Target, L-fuculose phosphate aldolase from Bacillales: MDIESKIIHTGNELLQKHLTWGNSGNMSVRKNENQMIITGSGTNMGNLTEGDCVFVNIETQAWEGTRKPSKEIPMHRAIYRNRPDANVVIHASPFWSTLVACSEEVIESKLFIESMYYLEKIEEVAYFHPGSTALGEEVGEAAKKANVLFLKNHGIIVFDDSVEEAIMRLETLEFTCRMMVMAKASGVALSALSDDIVKDFLENSGYRNRDR

Starting minibinder, 73 residues: SNMSMEEYVEEAMEEVEYRVEKRREIADDGAPLPKKAIYRLFNFVLQKVAEKHGLDEEEVKELYEEGLEILEQ

Predicted structure:
């Protein structure tokens, strides 16, 4: 499946999983060391068609396609430049994660197997206008530390070396945010695992060995 | 750490192989990666392994030298 078809298929999957809505969000895939393919400006990530993706040079931001690239190129470019191992970047605003991004809540990642693994490291980025150079610079610095980034008052961005792993980070984040908010609303006290257990799990359990 | 340099090298080079394969899978064109892409992934991975295990300057140098020999075989 070529990269444009991967992006279109992934967008449909995100829609089916309620991880994207409207014209919010954008996605890119690394074509090679110098180029990415990104969703076009104003496109609906859940209903992409051929011609909605744009070829972009990561270093120069020069682009080729029938449509302008997403205005949020600075974030995607910054991630690829700072993370040589990144092959997929997904920016989305799923409901529960966006609720948390618009709040003072801090995510508890030490709750269950997937959250320990996929949410081990989370970074926050202060609010900057979408598409601004400043937002891109701050995302680039945050990407050095984590694959899951909260964009305050905006949404989230996740990245990994494959579509499957990037989606797992996004799904796990959204699931965990929902759990946290619902637990708080209902008075259920969440019980986190100890740092020692989490460390032992990440180092010795063999869970997702490929992503050490 | 109680790990040997041989163990650090093995960890790093397994991770390099993994990252190279993931890059090839996303490209899905059957072509080998350019050498510059492989070295970029190699340098990134070795840096992360060195940081993970708190290696000192001499250990980092040894890791890179041994890893590079394997990479260039």
């Amino acid at each position: 499946m070529d990269i444009e078809s991967k992006i279109i298929h992934t967008g449909n999957e995100l829609l089916q999983k309620h991880l994207t809505w409207g014209n919010s969000g954008n996605m890119s895939v690394r074509k090679n060391e110098n180029q990415m393919i990104i969703t076009g400006s104003g496109t609906n990530m859940g209903n992409l068609t051929e011609g909605d993706c744009v070829f972009v040079n990561i270093e120069t931001q020069a682009w080729e396609g029938t449509r302008k690239p997403s205005k949020e190129i600075p974030m995607h470019r910054a991630i690829y430049r700072n993370r040589p191992d990144a092959n997929v970047v997904i920016h989305a605003s799923p409901f529960w994660s966006t609720l948390v991004a618009c709040s003072e809540e801090v995510i508890e990642s030490k709750l269950f197997i997937e959250s320990m693994y996929y949410l081990e490291k989370i970074e926050e980025v202060a609010y900057f206008h979408p598409g601004s150079t400043a937002l891109g610079e701050e995302v680039g610095e945050a990407a050095k530390k984590a694959n899951v980034l909260f964009l305050k008052n905006h949404g989230i961005i996740v990245f990994d070396d494959s579509v499957e792993e990037a989606i797992m980070r996004l799904e796990t984040l959204e699931f965990t945010c929902r759990m946290m908010v619902m637990a708080k609303a209902s008075g259920v006290a969440l019980s986190a695992l100890s740092d020692d257990i989490v460390k032992d799990f990440l180092e010795n359990s063999g869970y997702r060995n490929r992503d050490r | 750490s109680n790990m040997s340099m041989e163990e650090y090298v093995e960890e790093a080079m397994e991770e390099v192989e993994y990252r190279v394969e993931k890059r090839r899978e996303i490209a899905d064109d059957g072509a080998p990666l350019p050498k510059k892409a492989i070295y970029r992934l190699f340098n990134f991975v070795l840096q992360k392994v060195a940081e993970k295990h708190g290696l000192d300057e001499e250990e980092v140098k040894e890791l890179y030298e041994e890893g590079l020999e394997i990479l260039e075989q």

The site centers on a target loop running through Arg83, Pro84 and Asp85, with Arg30, Lys31, Glu33, Asn87, Asp161 and the C-terminal tail around it. The binder faces it with two helices. The structures and outcomes here all come from computation, with no laboratory measurement behind them. Each trial mutates the incumbent, the best design so far, and is compared with it.

Would Tyr18Thr be expected to raise or lower binding to the target? Lower it, most likely. Tyr18, on the binder's first helix, rests against target Arg210 and hydrogen bonds to Asp211. Threonine keeps a hydroxyl but only grazes target Arg212, so reach seems to matter here. Binder Arg40 also loses its contacts with target Arg81 and Pro84. The starting design stays.

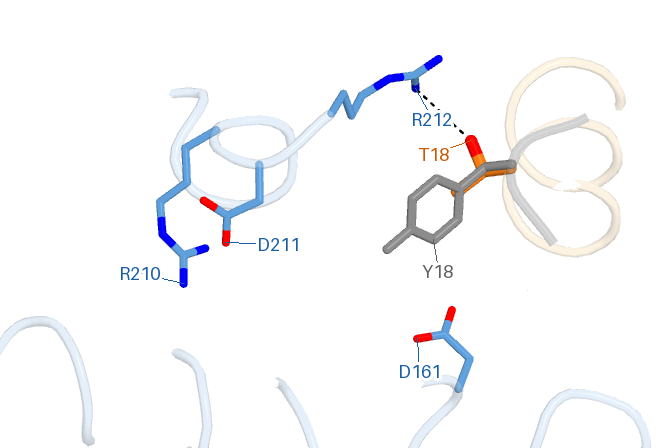
Tyr18Thr near target Arg210, Asp211 and Arg212, with the old side chain gray, the new one orange and target residues blue. These views use one predicted model apiece and draw its polar contacts as dashes; some don't hold up in repeat predictions, and the text doesn't count them.

Does Leu41Pro/Phe44Arg/Lys48Gly push predicted affinity up or down? Sharply down, and the variant is dropped. On the binder's second helix, Leu41 and Phe44 cover target Pro84 and Asp85, Phe44 also meets Arg83, and Lys48 brushes Lys144. The variant has no reliable placement, so its contacts cannot be read. Proline and glycine could weaken the helix, and arginine could repel target Arg83, but their effects cannot be separated.

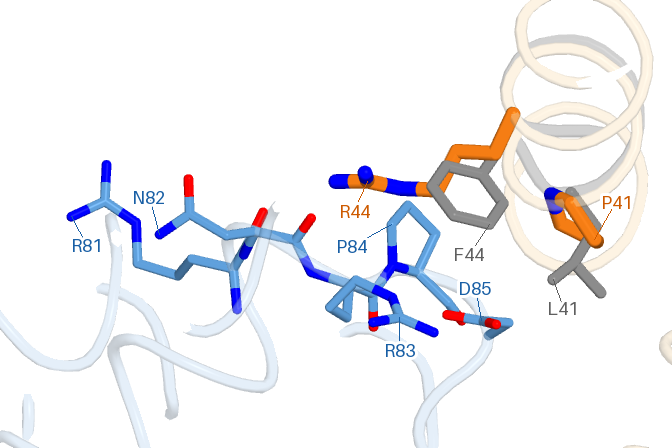
Leu41Pro and Phe44Arg overlaid on the incumbent's pose, beside target Arg83, Pro84 and Asp85.

Hypothetically, would Arg40Asp/Phe44Asn/Lys48Gln make this binder worse or better? Much worse, the prediction says, with no dependable bound structure. Binder Arg40 normally forms a salt bridge with target Glu33, hydrogen bonds to the Arg81 backbone and leans on Pro84. Aspartate would put a negative charge near Glu33, while asparagine lacks Phe44's broad nonpolar face. Either could contribute, as could the change at 48. None is kept.

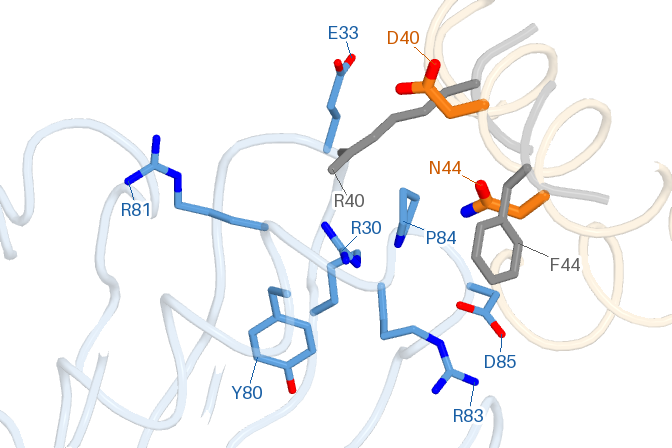
Arg40Asp and Phe44Asn with target Glu33, Arg81, Arg83 and Pro84.

Should Lys22Phe raise or lower modelled binding? Lower it. Both side chains at this first-helix position lie against target Asp161, but a neutral ring offers the carboxylate no complementary charge, which may explain the decline. Binder Arg19 also loses its salt bridge to Asp161, and Ile26 leaves target Val29. New contacts, including a salt bridge from binder Asp28 to target Lys31, apparently do not compensate. Lys22 stays.

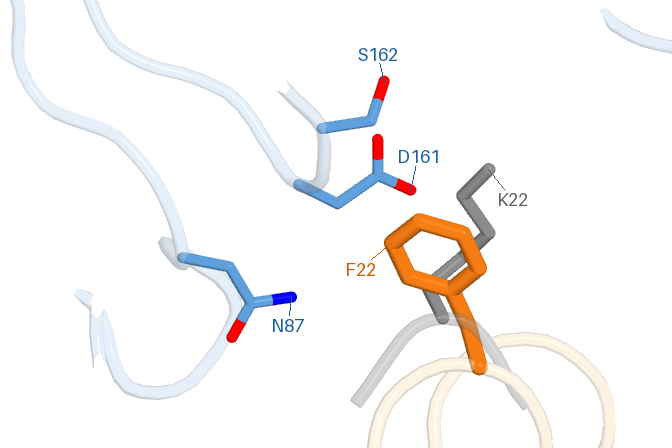
Lys22Phe beside target Asn87, Asp161 and Ser162.

Which way does Arg23Glu/Ala27Met/Arg40Asp move computed affinity? Far down, leaving no credible pose. Arg23, on the binder's first helix, pairs with target Glu33 and hydrogen bonds to Asn87 and the Pro84 backbone, while Ala27 only skims Lys31. Turning both arginines into acids plausibly forfeits their hydrogen bonds and repels Glu33, although the methionine cannot be cleared of a role. The incumbent stands.

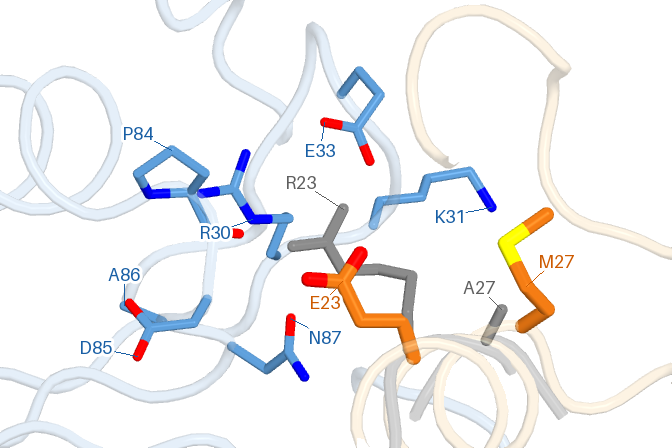
Arg23Glu and Ala27Met overlaid on the incumbent's pose, near target Arg30, Lys31, Glu33, Pro84 and Asn87.

Is Arg19Leu predicted to make the design a worse binder or a better one? Better. Arg19, on the first helix, touches target Asp85 and forms a salt bridge with Asp161. Leucine gives up the bridge but fits against both residues. Binder Tyr18 leaves target Arg210 and now lies against Asp161 and hydrogen bonds to it, while binder Glu15 gains a salt bridge to target Arg208. The shorter side chain may make room for this arrangement. This variant becomes the incumbent.

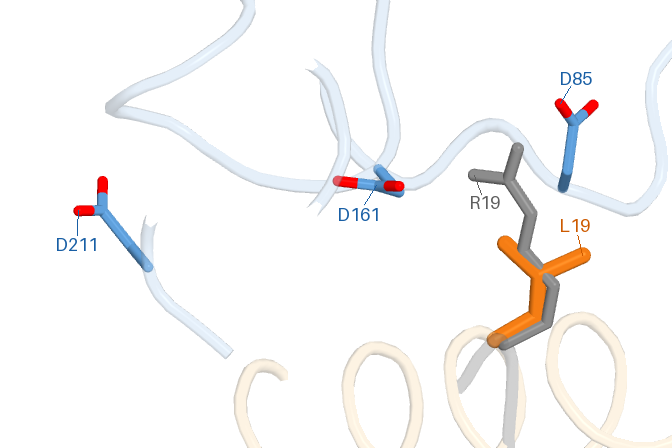
Arg19Leu with target Asp85, Asp161 and Asp211.

Would Ile26Asp/Arg40Leu/Phe44Met be expected to strengthen or weaken binding? Weaken it greatly, with no trustworthy placement. Binder Ile26 nestles against target Val29 and Asn87, where a charged aspartate would probably be costly. Leucine cannot reproduce Arg40's salt bridge to target Glu33, and methionine replaces the ring over Pro84 with a flexible chain. Their shares of the loss are unknown, and all are discarded.

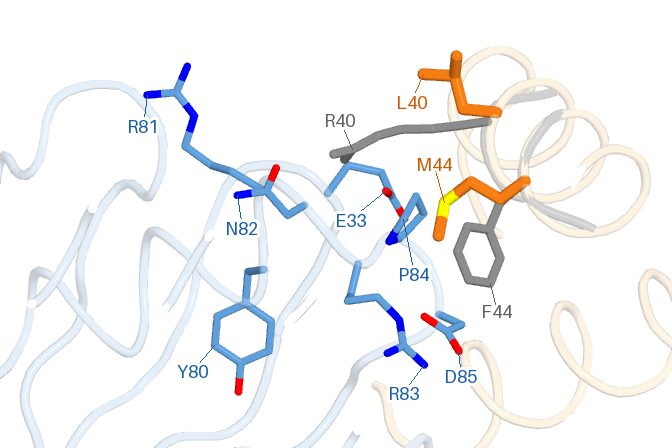
Arg40Leu and Phe44Met overlaid on the incumbent's pose, near target Glu33, Arg81, Arg83 and Pro84.

Does Leu41Glu send predicted affinity up or down? Steeply down. This mutation alone leaves the binder without a convincing pose. Leu41 sits against target Pro84 and Asp85, so glutamate probably both removes nonpolar cover from the proline and brings two negative charges together. Leu41 stays.

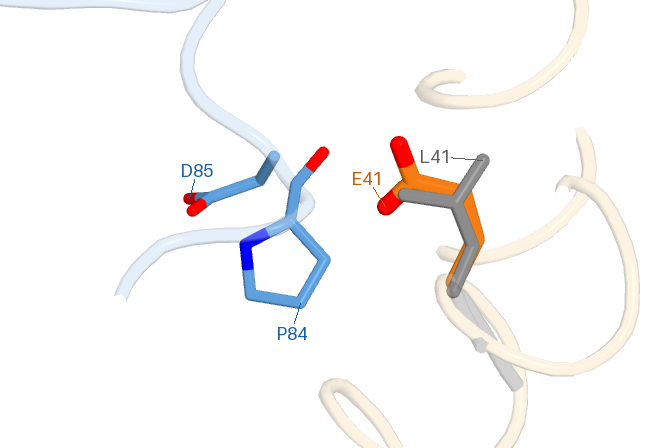
Leu41Glu overlaid on the incumbent's pose, beside target Pro84 and Asp85.

Would Glu14Asp/Asp28His/Phe44Ile leave the modelled binder worse or better off? Neither, to any clear degree. Binder position 14 barely reaches target Arg212 with either acid. His28, in a binder loop, keeps the hydrogen bond to the target's Met1 backbone and adds contact with Met1 and Asp2. Ile44 loses target Arg83 but still covers Pro84 and Asp85, and binder Lys48 gains a salt bridge to Asp85. A ring at 44 thus seems dispensable, at least in this company. The incumbent is retained.

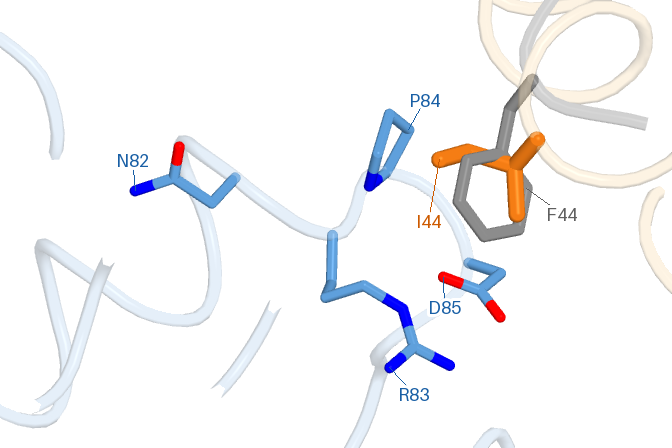
Phe44Ile with target Arg83, Pro84 and Asp85.

Should Tyr18Lys/Lys22Leu/Ala37Glu raise or lower computed binding? Lower it drastically, and no reliable pose emerges. Binder Tyr18 and Lys22 both engage target Asp161, so the variant removes the tyrosine's hydrogen bond and a neighboring positive charge, though Lys18 brings a charge of its own. On the second helix, Glu37 replaces an alanine touching target Glu33 and risks repulsion. No single cause is isolated, and nothing carries forward.

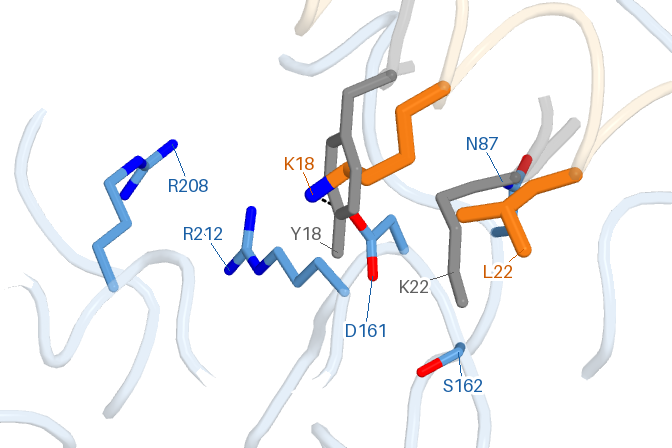
Tyr18Lys and Lys22Leu near target Asp161, Arg208 and Arg212.

Does Ala27Gly/Lys48Arg/His53Asn push predicted affinity up or down? Neither direction, it seems. Binder position 27 still just skims target Lys31, and 53 has no lasting contact. Arg48 hydrogen bonds to the target's Lys144 backbone but approaches the like-charged Arg83. Binder Glu15 trades its salt bridges with target Arg208 and Arg212 for one with Arg210. Gains and losses may cancel, and the incumbent stays.

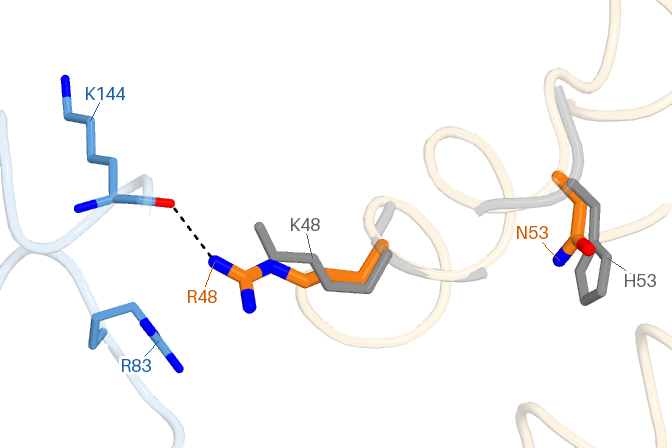
Lys48Arg and His53Asn, shown with target Arg83 and Lys144.

Hypothetically, would Ala27Asn/Gly30Asp/Lys48Arg make binding worse or better? Better, by prediction. Asn27 settles against target Lys31, which alanine hardly reached. Binder Asp30, in the loop, makes no lasting contact, and Arg48 again bonds to the target's Lys144 backbone. Binder Arg40 loses its salt bridge to target Glu33, so that bridge appears dispensable. Since Arg48 was also in the preceding, neutral trial, the other mutations may matter, but none can be credited alone. All three enter the new incumbent.

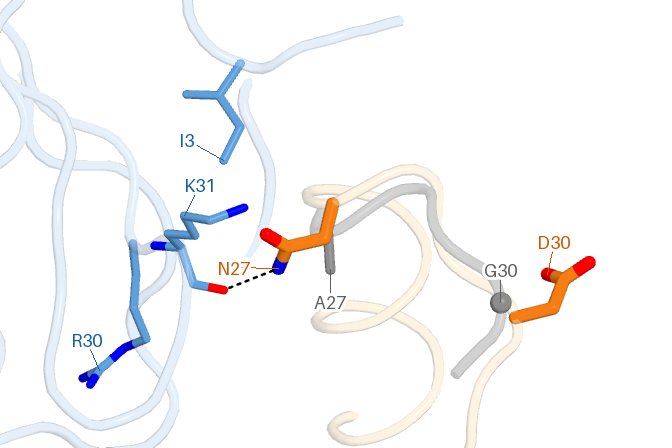
Ala27Asn and Gly30Asp with target Ile3, Arg30 and Lys31.

Would Phe44Trp be expected to raise or lower binding? Neither; it would likely leave binding about the same. Tryptophan covers the same target residues, Arg83 through Asp85, and adds a hydrogen bond to Asp85. Binder Arg40 and Arg48, however, lose their bonds to the target backbone, perhaps offsetting the gain. Phe44 is kept.

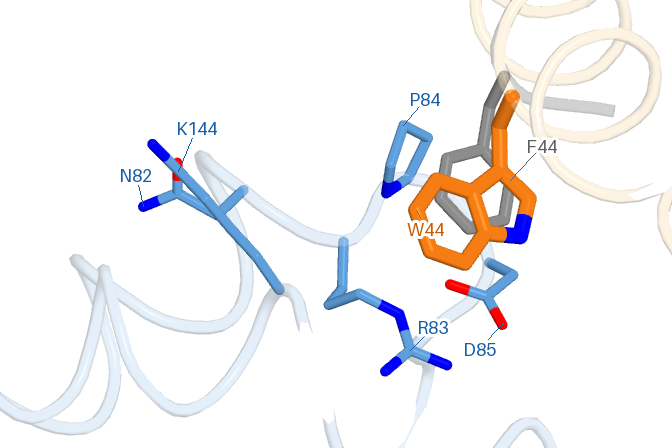
Phe44Trp beside target Arg83, Pro84, Asp85 and Lys144.

Which way does Glu15Arg/Asp28His/Lys36Ala move modelled affinity? Down. Glu15, on the binder's first helix, forms salt bridges with target Arg208 and Arg212, whereas arginine makes only glancing contacts. His28 engages target Met1, much as in its earlier neutral trial, and binder position 36 has no steady contact either way. The charge reversal is the likeliest cause, though it is not tested alone. The variant is set aside.

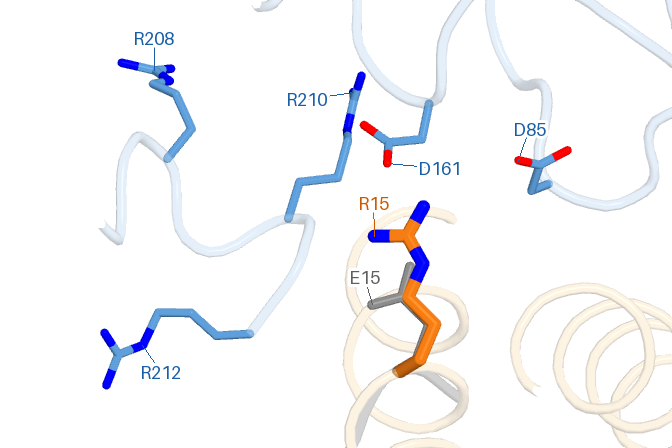
Glu15Arg near target Asp161, Arg208, Arg210 and Arg212.

Is Arg23Phe/Asn27Gln/Ala37Lys predicted to make the binder worse or better? Much worse, and the binder shifts on the target. Phe23 cannot make Arg23's hydrogen bonds to target Asn87 and the Pro84 backbone, and lies over Arg83, Pro84 and Asp85. Gln27 leaves target Lys31 for a backbone hydrogen bond with Arg208, and Lys37 pairs with target Asp161, away from Glu33. Losing Arg23 may release the original pose, but the other mutations could share responsibility. The incumbent remains.

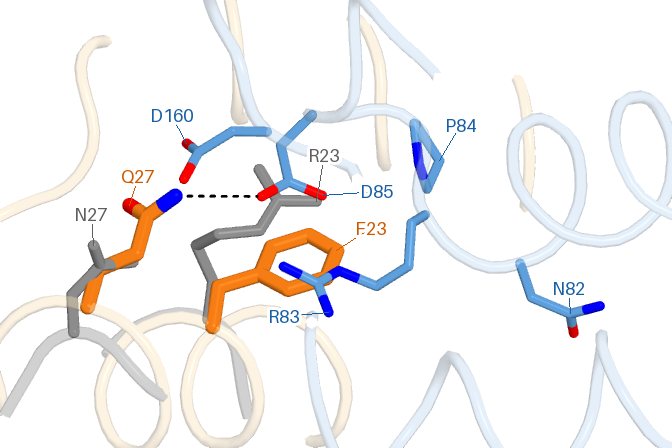
Arg23Phe and Asn27Gln, with the earlier binder overlaid on the variant's pose, near target Arg83, Pro84, Asp85 and Asp160.

The best design overall carries Arg19Leu/Ala27Asn/Gly30Asp/Lys48Arg. It is predicted to bind far better than the start, with a confidently modelled interface.

Its sequence: SNMSMEEYVEEAMEEVEYLVEKRREINDDDAPLPKKAIYRLFNFVLQRVAEKHGLDEEEVKELYEEGLEILEQ

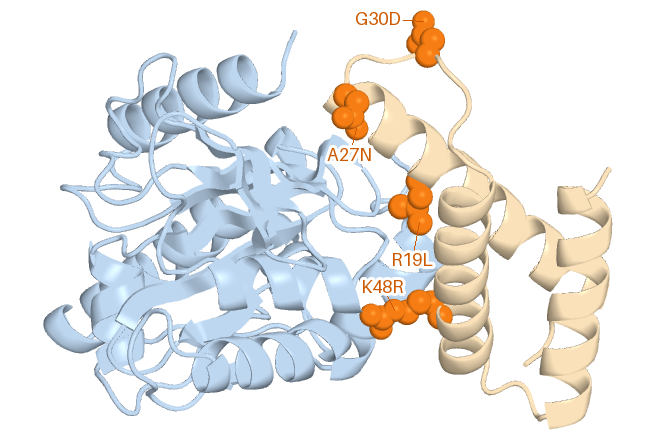
The final complex, with the target pale blue, the binder pale orange and side chains that differ from the start as orange spheres.

For this target, the predictions favor nonpolar cover over its Pro84 and Asp85, supplied by binder Leu19, Leu41 and Phe44. Position 44 also accepts tryptophan and, alongside other mutations, isoleucine. They favor a long tyrosine at binder position 18 and lysine at 22 beside target Asp161, and probably an acid at 15 facing the tail's arginines. Binder Arg23 and Arg40 donate hydrogen bonds to the target backbone, and Ile26 fills the space by target Val29 and Asn87; all look worth keeping, though they are changed only in combinations. Asn27, Asp30 and Arg48 are favored as a set.

The predictions argue most directly against an acid at binder position 41, a short side chain at 18 and phenylalanine at 22. Less certainly, they disfavor a positive charge at 15, helix-breaking residues in the second helix, and acids at 23, 26, 37 or 40.